The starting design is an 84-residue minibinder that rests its third and fourth helices against an MPN domain-containing protein from the Terrabacteria group.

Target sequence: MNEATTSAAAVLIAPEQVAEIYRYAEATYPDECCGILLGRDTAEGRVVERLLEIENTWDEVERRRRFLIQPQDLLRAEREGRRSGLDVLGFYHSHPDAPARPSEFDREHAWPWYSYLICGVVQGKAQTLTGWQLRADRSAYDEVWVG

Starting binder sequence: MILTEQEAYNIAKEFVEKIKAAETEEEKQAVIKFIFNKLLEATPESIQLFLNHLHEFMESGELSDIYAYMELKIQLMALKKAKQ

Backbone model:
């Protein structure tokens, strides 16, 4: 087994959690929403146990390489995870009126190891949720199972 | 290699000081690699002690370079998982 043939980890997420992401993505439409996945990294996949909504302040982060999530939000999520015995598994964000797959901007601002969920919102209705993991060399995402 | 709390703290502080002194991206990458190599043979528990101190330096603002923090953290998380 080698890196070229190894699938990235599945993201195991309950229907009620998917609905929570959809509600948030619809509430922010036509703006992008974003948030953090907290849970456990198991042999069977990454089990999402909590979602944290993060205010998207993209308009104010402009001059250099950017994260969709501000440092203080990530640090808060890491602290919350430690307090709860959970790991930060990754992030989610929505694509209003755009495909539910990573853009070049998403790739340039993503980190390996984390799981990225993308929620497609079409004319105010959240309809799809896809999962992705950036390769270690940052060259491309691999699509992962979400269910 | 098992690190004491003080040893893990000292390595984390060394990272913070060297990142602050670095003037180029190449220098920052060299610091990341240098510190990673110091922890290469550490136990998962020792790596976690280091990560806890590094997180504290981020929260205090003594380490402000989020990119350097994340680059090192991600590599160490992968290393820790491989040892477990």
């Amino acid at each position: 087994m080698n890196e070229a043939t190894t699938s990235a980890a599945a993201v195991l997420i309950a229907p009620e959690q998917v609905a929570e992401i959809y509600r948030y993505a619809e509430a922010t439409y036509p703006d992008e929403c974003c948030g953090i996945l907290l849970g456990r990294d198991t042999a069977e996949g990454r089990v999402v146990e909590r979602l944290l909504e993060i205010e998207n302040t993209w308009d104010e982060v402009e001059r250099r390489r950017r994260f969709l999530i501000q440092p203080q939000d990530l640090l808060r999520a890491e602290r919350e995870g430690r307090r709860s015995g959970l790991d930060v598994l990754g992030f989610y964000h929505s694509h209003p009126d755009a495909p539910a797959r990573p853009s070049e901007f998403d790739r340039e601002h993503a980190w390996p190891w984390y799981s990225y969920l993308i929620c497609g919102v079409v004319q105010g209705k959240a309809q799809t949720l896809t999962g992705w993991q950036l390769r270690a060399d940052r060259s491309a995402y691999d699509e992962v199972w979400v269910g | 290699m098992i690190l004491t709390e003080q040893e893990a703290y000292n390595i984390a502080k060394e990272f913070v000081e060297k990142i602050k002194a670095a003037e180029t991206e190449e220098e920052k990458q060299a610091v990341i690699k240098f510190i990673f190599n110091k922890l290469l043979e550490a136990t998962p528990e020792s790596i976690q002690l280091f990560l806890n101190h590094l997180h504290e330096f981020m929260e205090s603002g003594e380490l402000s370079d989020i990119y350097a923090y994340m680059e090192l953290k991600i590599q160490l998380m992968a290393l820790k998982k491989a040892k477990q």

Binder M58, I66 and M70 cover a nonpolar patch formed by the target's helical residues P71, L74 and L75, while binder M70, I74 and M77 lie along the target loop from W111 to Y114. Salt bridges join binder E59, K73 and K81 to target R79, E78 and D41, respectively.

All structures and outcomes here are computed predictions, with no laboratory measurement behind them. Each variant edits the reference, meaning the best binder so far, and is compared with it.

Problem: What does Y67→K, in helix 4, do to the starting design?

Solution: Predicted affinity stays about level, and the edit is not kept. The tyrosine lies against target W111, which the lysine only grazes, suggesting that this contact is dispensable.

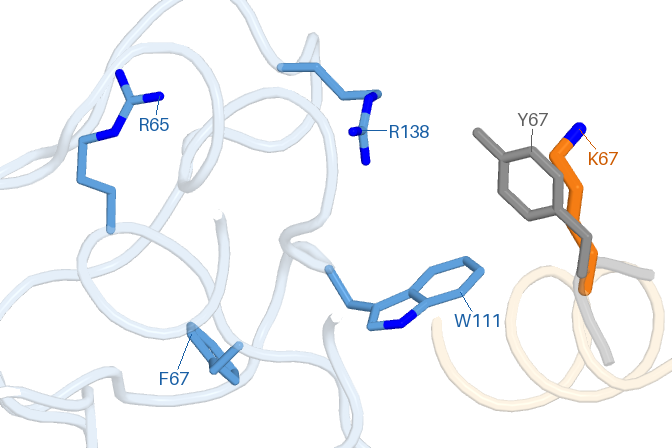
Y67→K near target W111, with the old side chain gray, the new one orange and target residues blue. Here and below, any dashes link polar atoms that lie close in one sampled model; the discussion ignores those that don't recur across predictions.

Problem: How does K81→L, near the binder's C-terminus, fare?

Solution: It is predicted to weaken binding. Leucine cannot replace the lysine's salt bridge to target D41, a plausible cause, although the variant has no reliable modelled pose.

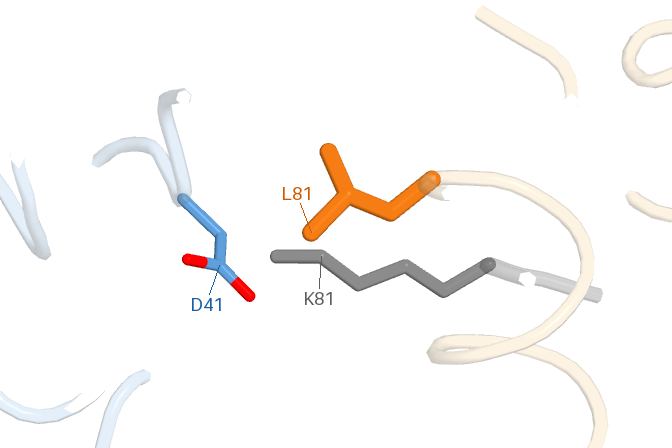
K81→L beside target D41.

Problem: What follows from N52→E in helix 3?

Solution: The modelled interaction is essentially unchanged, so N52 stays. Glutamate could in principle pair with target R82, but like the asparagine it hardly reaches it.

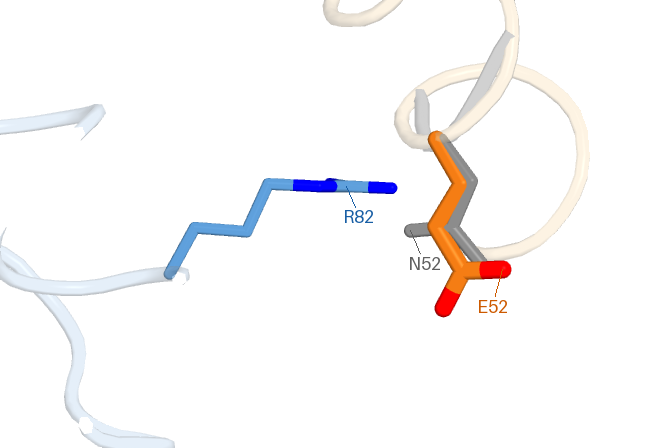
N52→E near target R82, with the old binder superimposed on the new pose.

Problem: What happens with K73→T and I74→W together in helix 4?

Solution: Predicted affinity decreases sharply. In the reference, K73 pairs with target E78, and I74 nestles against target W111, P112 and Y114. The variant cannot be placed with confidence. Lost charge pairing or crowding of the loop could be responsible, and the two edits cannot be separated.

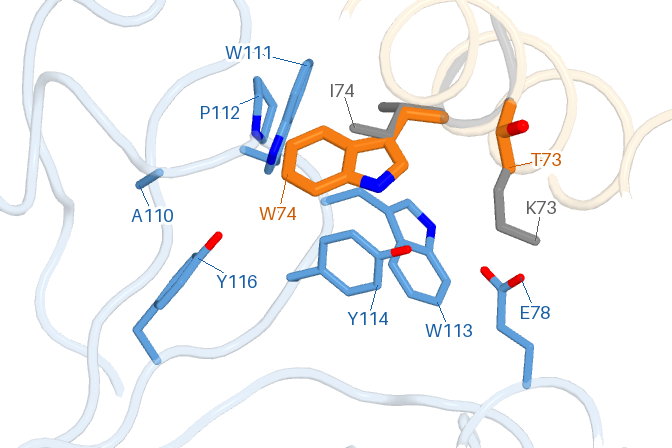
K73→T and I74→W overlaid on the reference pose, near target E78, W111, P112 and Y114.

Problem: How does Y69→R, also in helix 4, compare?

Solution: It brings a predicted loss. The tyrosine hydrogen-bonds to target E78. Arginine offers a complementary charge but may be a poor substitute for the rigid ring; its own contacts are uncertain.

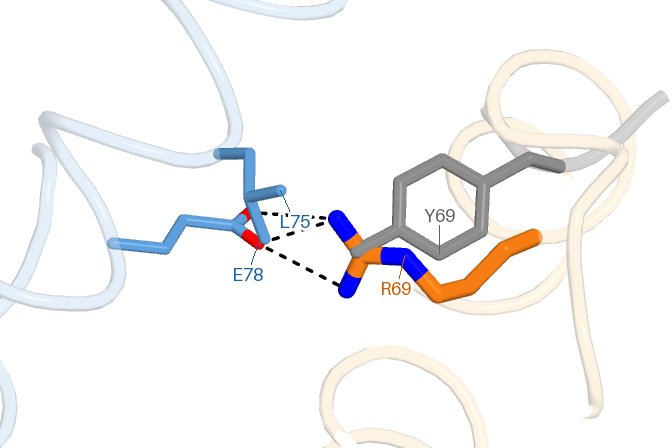
Y69→R beside target L75 and E78.

Problem: What is the effect of M70→W, in the middle of the interface?

Solution: The modelled interaction gets weaker. Flexible methionine fits among target L74, W111 and Y114, where a bulky indole may not, though no dependable pose is available to show this.

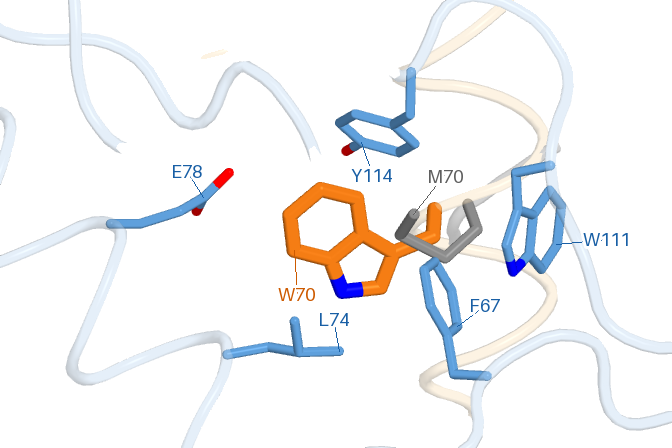
M70→W among target L74, W111 and Y114.

Problem: Where does combining I74→R and M77→L in helix 4 lead?

Solution: The pair is predicted to diminish binding. I74 and M77 both lie on the target's aromatic loop, the latter against W113, and the variant's placement is unresolved. A charge at the nonpolar site of I74 may be costly, but neither edit is tested alone.

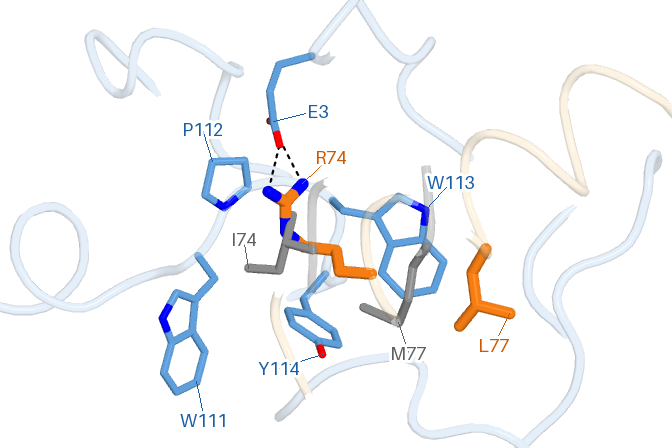
I74→R and M77→L along target W111, P112, W113 and Y114.

Problem: What about M58→L in helix 3 with I66→L in helix 4?

Solution: Predicted affinity decreases. M58 touches target L75 and I66 touches target P71, while the variant finds no convincing pose. Both edits preserve nonpolar character, so shape probably matters at one or both sites.

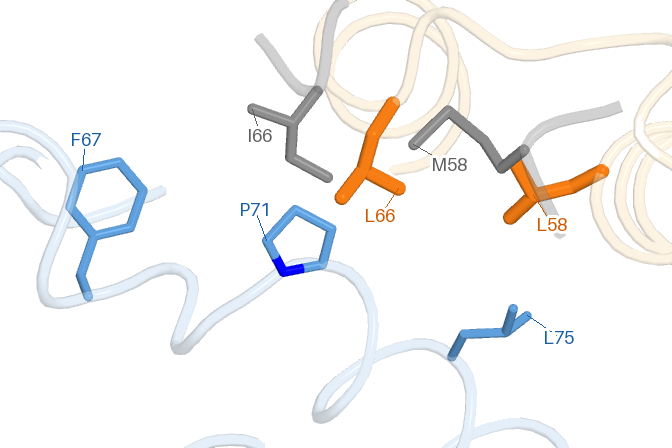
M58→L and I66→L near target P71 and L75.

Problem: How does the design respond to I66→F?

Solution: There is a large predicted gain, and this variant becomes the reference. Where isoleucine meets target P71, phenylalanine spans both P71 and L74, apparently filling the patch better. Elsewhere, binder H55 gains a hydrogen bond to the backbone of target L75, and binder M77 reaches target Y114.

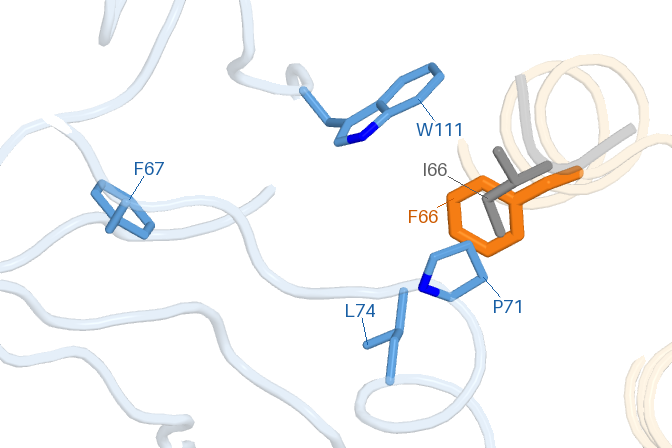
I66→F near target P71, L74 and W111.

Problem: What do M77→L and A78→Y do together in helix 4?

Solution: They are predicted to strengthen binding, and both enter the reference. Alanine scarcely reaches target W113, whereas tyrosine lies against it and hydrogen-bonds to its backbone. L77 keeps contact with target W113 but loses Y114. Binder E56 gains a salt bridge to target R82, and binder K81 shifts its packing from target D41 to W113. The tyrosine's contacts offer an explanation, but neither edit's share is isolated.

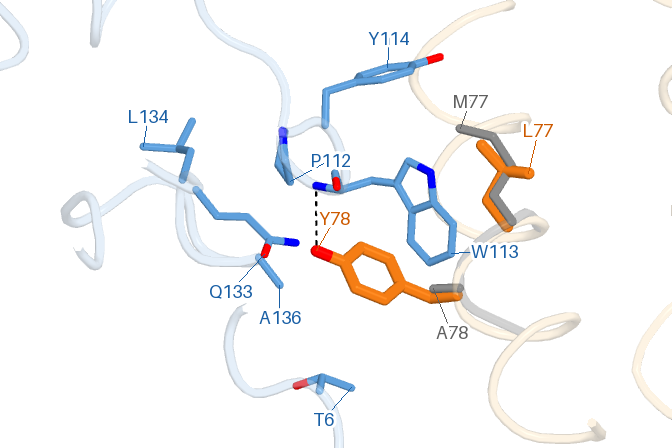
M77→L and A78→Y around target P112, W113 and Y114.

Problem: What comes of F66→H?

Solution: The modelled interaction gets weaker, so F66 stays. Histidine holds on to target P71 but not L74, and binder H55 and Y69 stop packing against target L75, although binder Y78 picks up target P112. A smaller, more polar ring seems less suited to this patch.

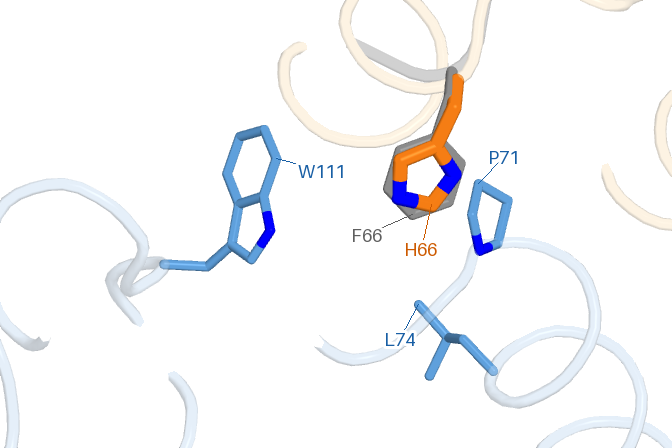
F66→H beside target P71, L74 and W111.

Problem: How does Y69→R fare in the present reference?

Solution: It is again predicted to weaken binding. Arginine forms a salt bridge with target E78 but gives up the tyrosine's packing against target L75. Binder H55 also trades its hydrogen bond to the L75 backbone for one to E78. Charge pairing apparently does not make up for the ring.

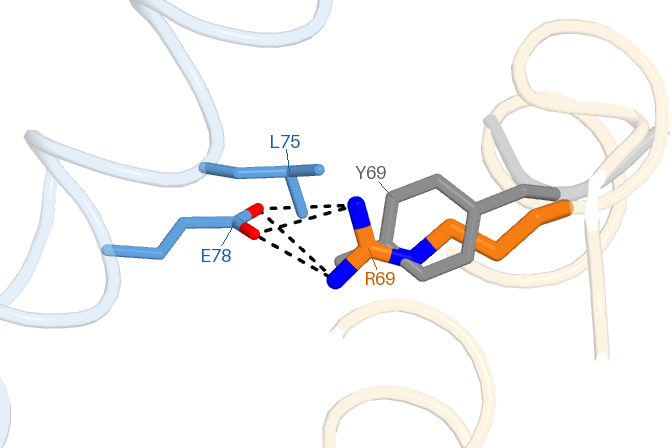
Y69→R with target L75 and E78.

Problem: And what does Y67→K do in this reference?

Solution: Predicted affinity increases, and K67 is carried forward. As before, the tyrosine's packing against target W111 gives way to a glancing touch, so the contacts do not explain the gain. The same edit makes little difference in the starting design, which suggests that its value depends on the surrounding residues.

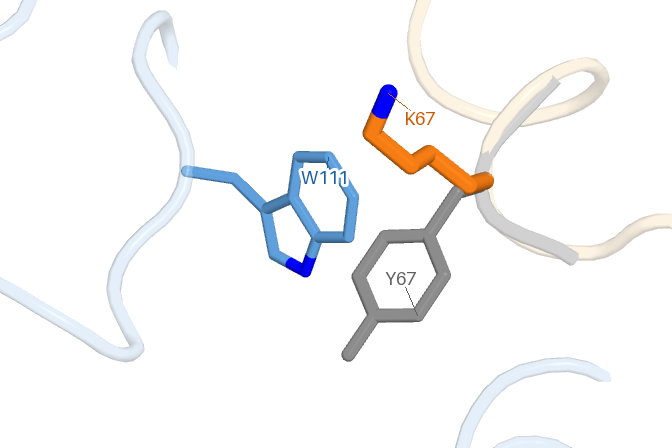
Y67→K next to target W111.

Problem: What is the result of Y69→P?

Solution: The predicted loss is large. Proline makes no lasting contact with the target, giving up both L75 and E78, and it probably distorts helix 4 as well. Binder H55 also loses its hydrogen bond to the backbone of target L75.

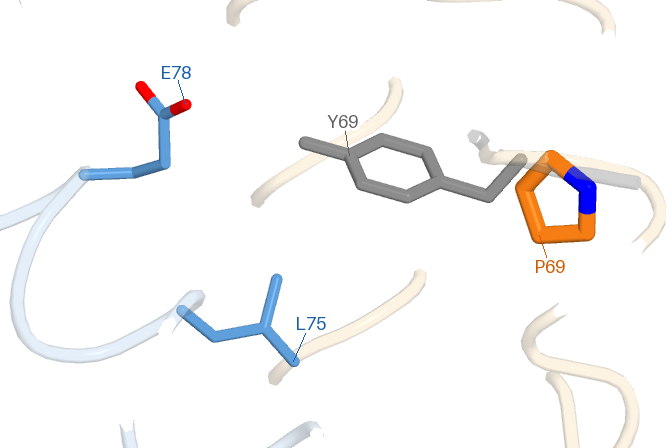
Y69→P opposite target L75 and E78.

Problem: What happens when F66→I is paired with L77→Y?

Solution: The modelled interaction gets much weaker. F66 now contacts target P71, L74 and W111, while isoleucine merely brushes L74. Y77 lies against target W113, as leucine does. The earlier single edit at position 66 points to the missing ring, though Y77 may contribute.

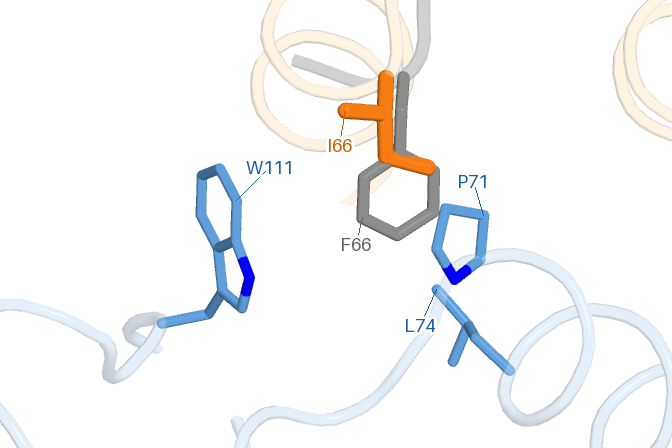
F66→I near target P71, L74 and W111.

Problem: What does Y69→F, which removes only a hydroxyl, do?

Solution: It is predicted to diminish binding, so Y69 stays. Phenylalanine cannot hydrogen-bond to target E78 and only skims target L75, with which binder H55 also loses contact. The hydroxyl may therefore help hold the ring and its neighbours in place.

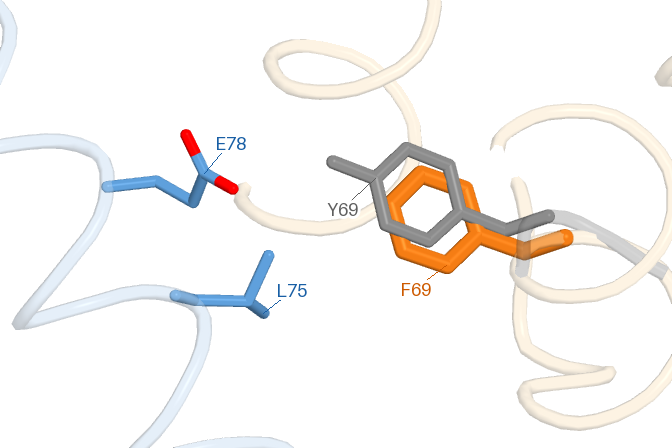
Y69→F beside target L75 and E78.

The best design overall carries I66→F, Y67→K, M77→L and A78→Y. Its predicted binding is far stronger than the start's, and its interface is modelled with confidence.

Final binder sequence: MILTEQEAYNIAKEFVEKIKAAETEEEKQAVIKFIFNKLLEATPESIQLFLNHLHEFMESGELSDFKAYMELKIQLLYLKKAKQ

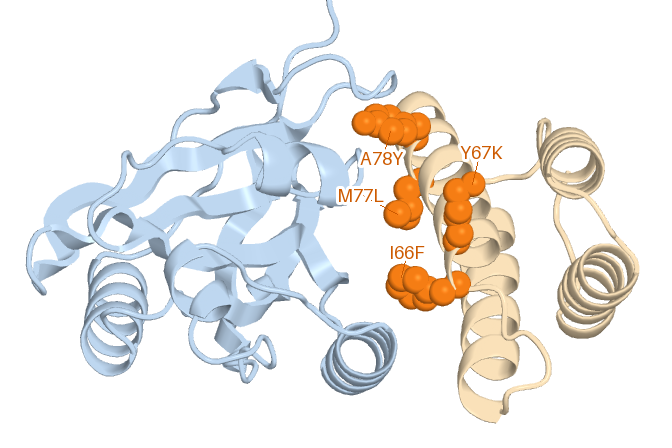
The final complex, with the target pale blue, the binder pale orange and side chains that differ from the start as orange spheres.

Against this target, the predictions favor close packing on two surfaces. On the helical patch of target P71, L74 and L75, they prefer phenylalanine at binder position 66, supported by M58, and tyrosine at 69, which both covers target L75 and hydrogen-bonds to E78. Along the target's W111 to Y114 loop, they favor flexible, nonpolar M70, compact I74, and the L77 and Y78 pair against W113. Binder position 67 needs no ring, and lysine is preferred there once the other edits are present.

Polar contacts complete the modelled interface. Binder H55 hydrogen-bonds to target R82 and the L75 backbone, and binder E56, E59, K73 and K81 pair with target R82, R79, E78 and D41, respectively. The predictions disfavor isoleucine or histidine at 66, tryptophan at 70, leucine at 81, and arginine, phenylalanine or especially proline at 69. Bulk or charge at 74 and threonine at 73 also look unfavorable, though that evidence comes only from paired edits.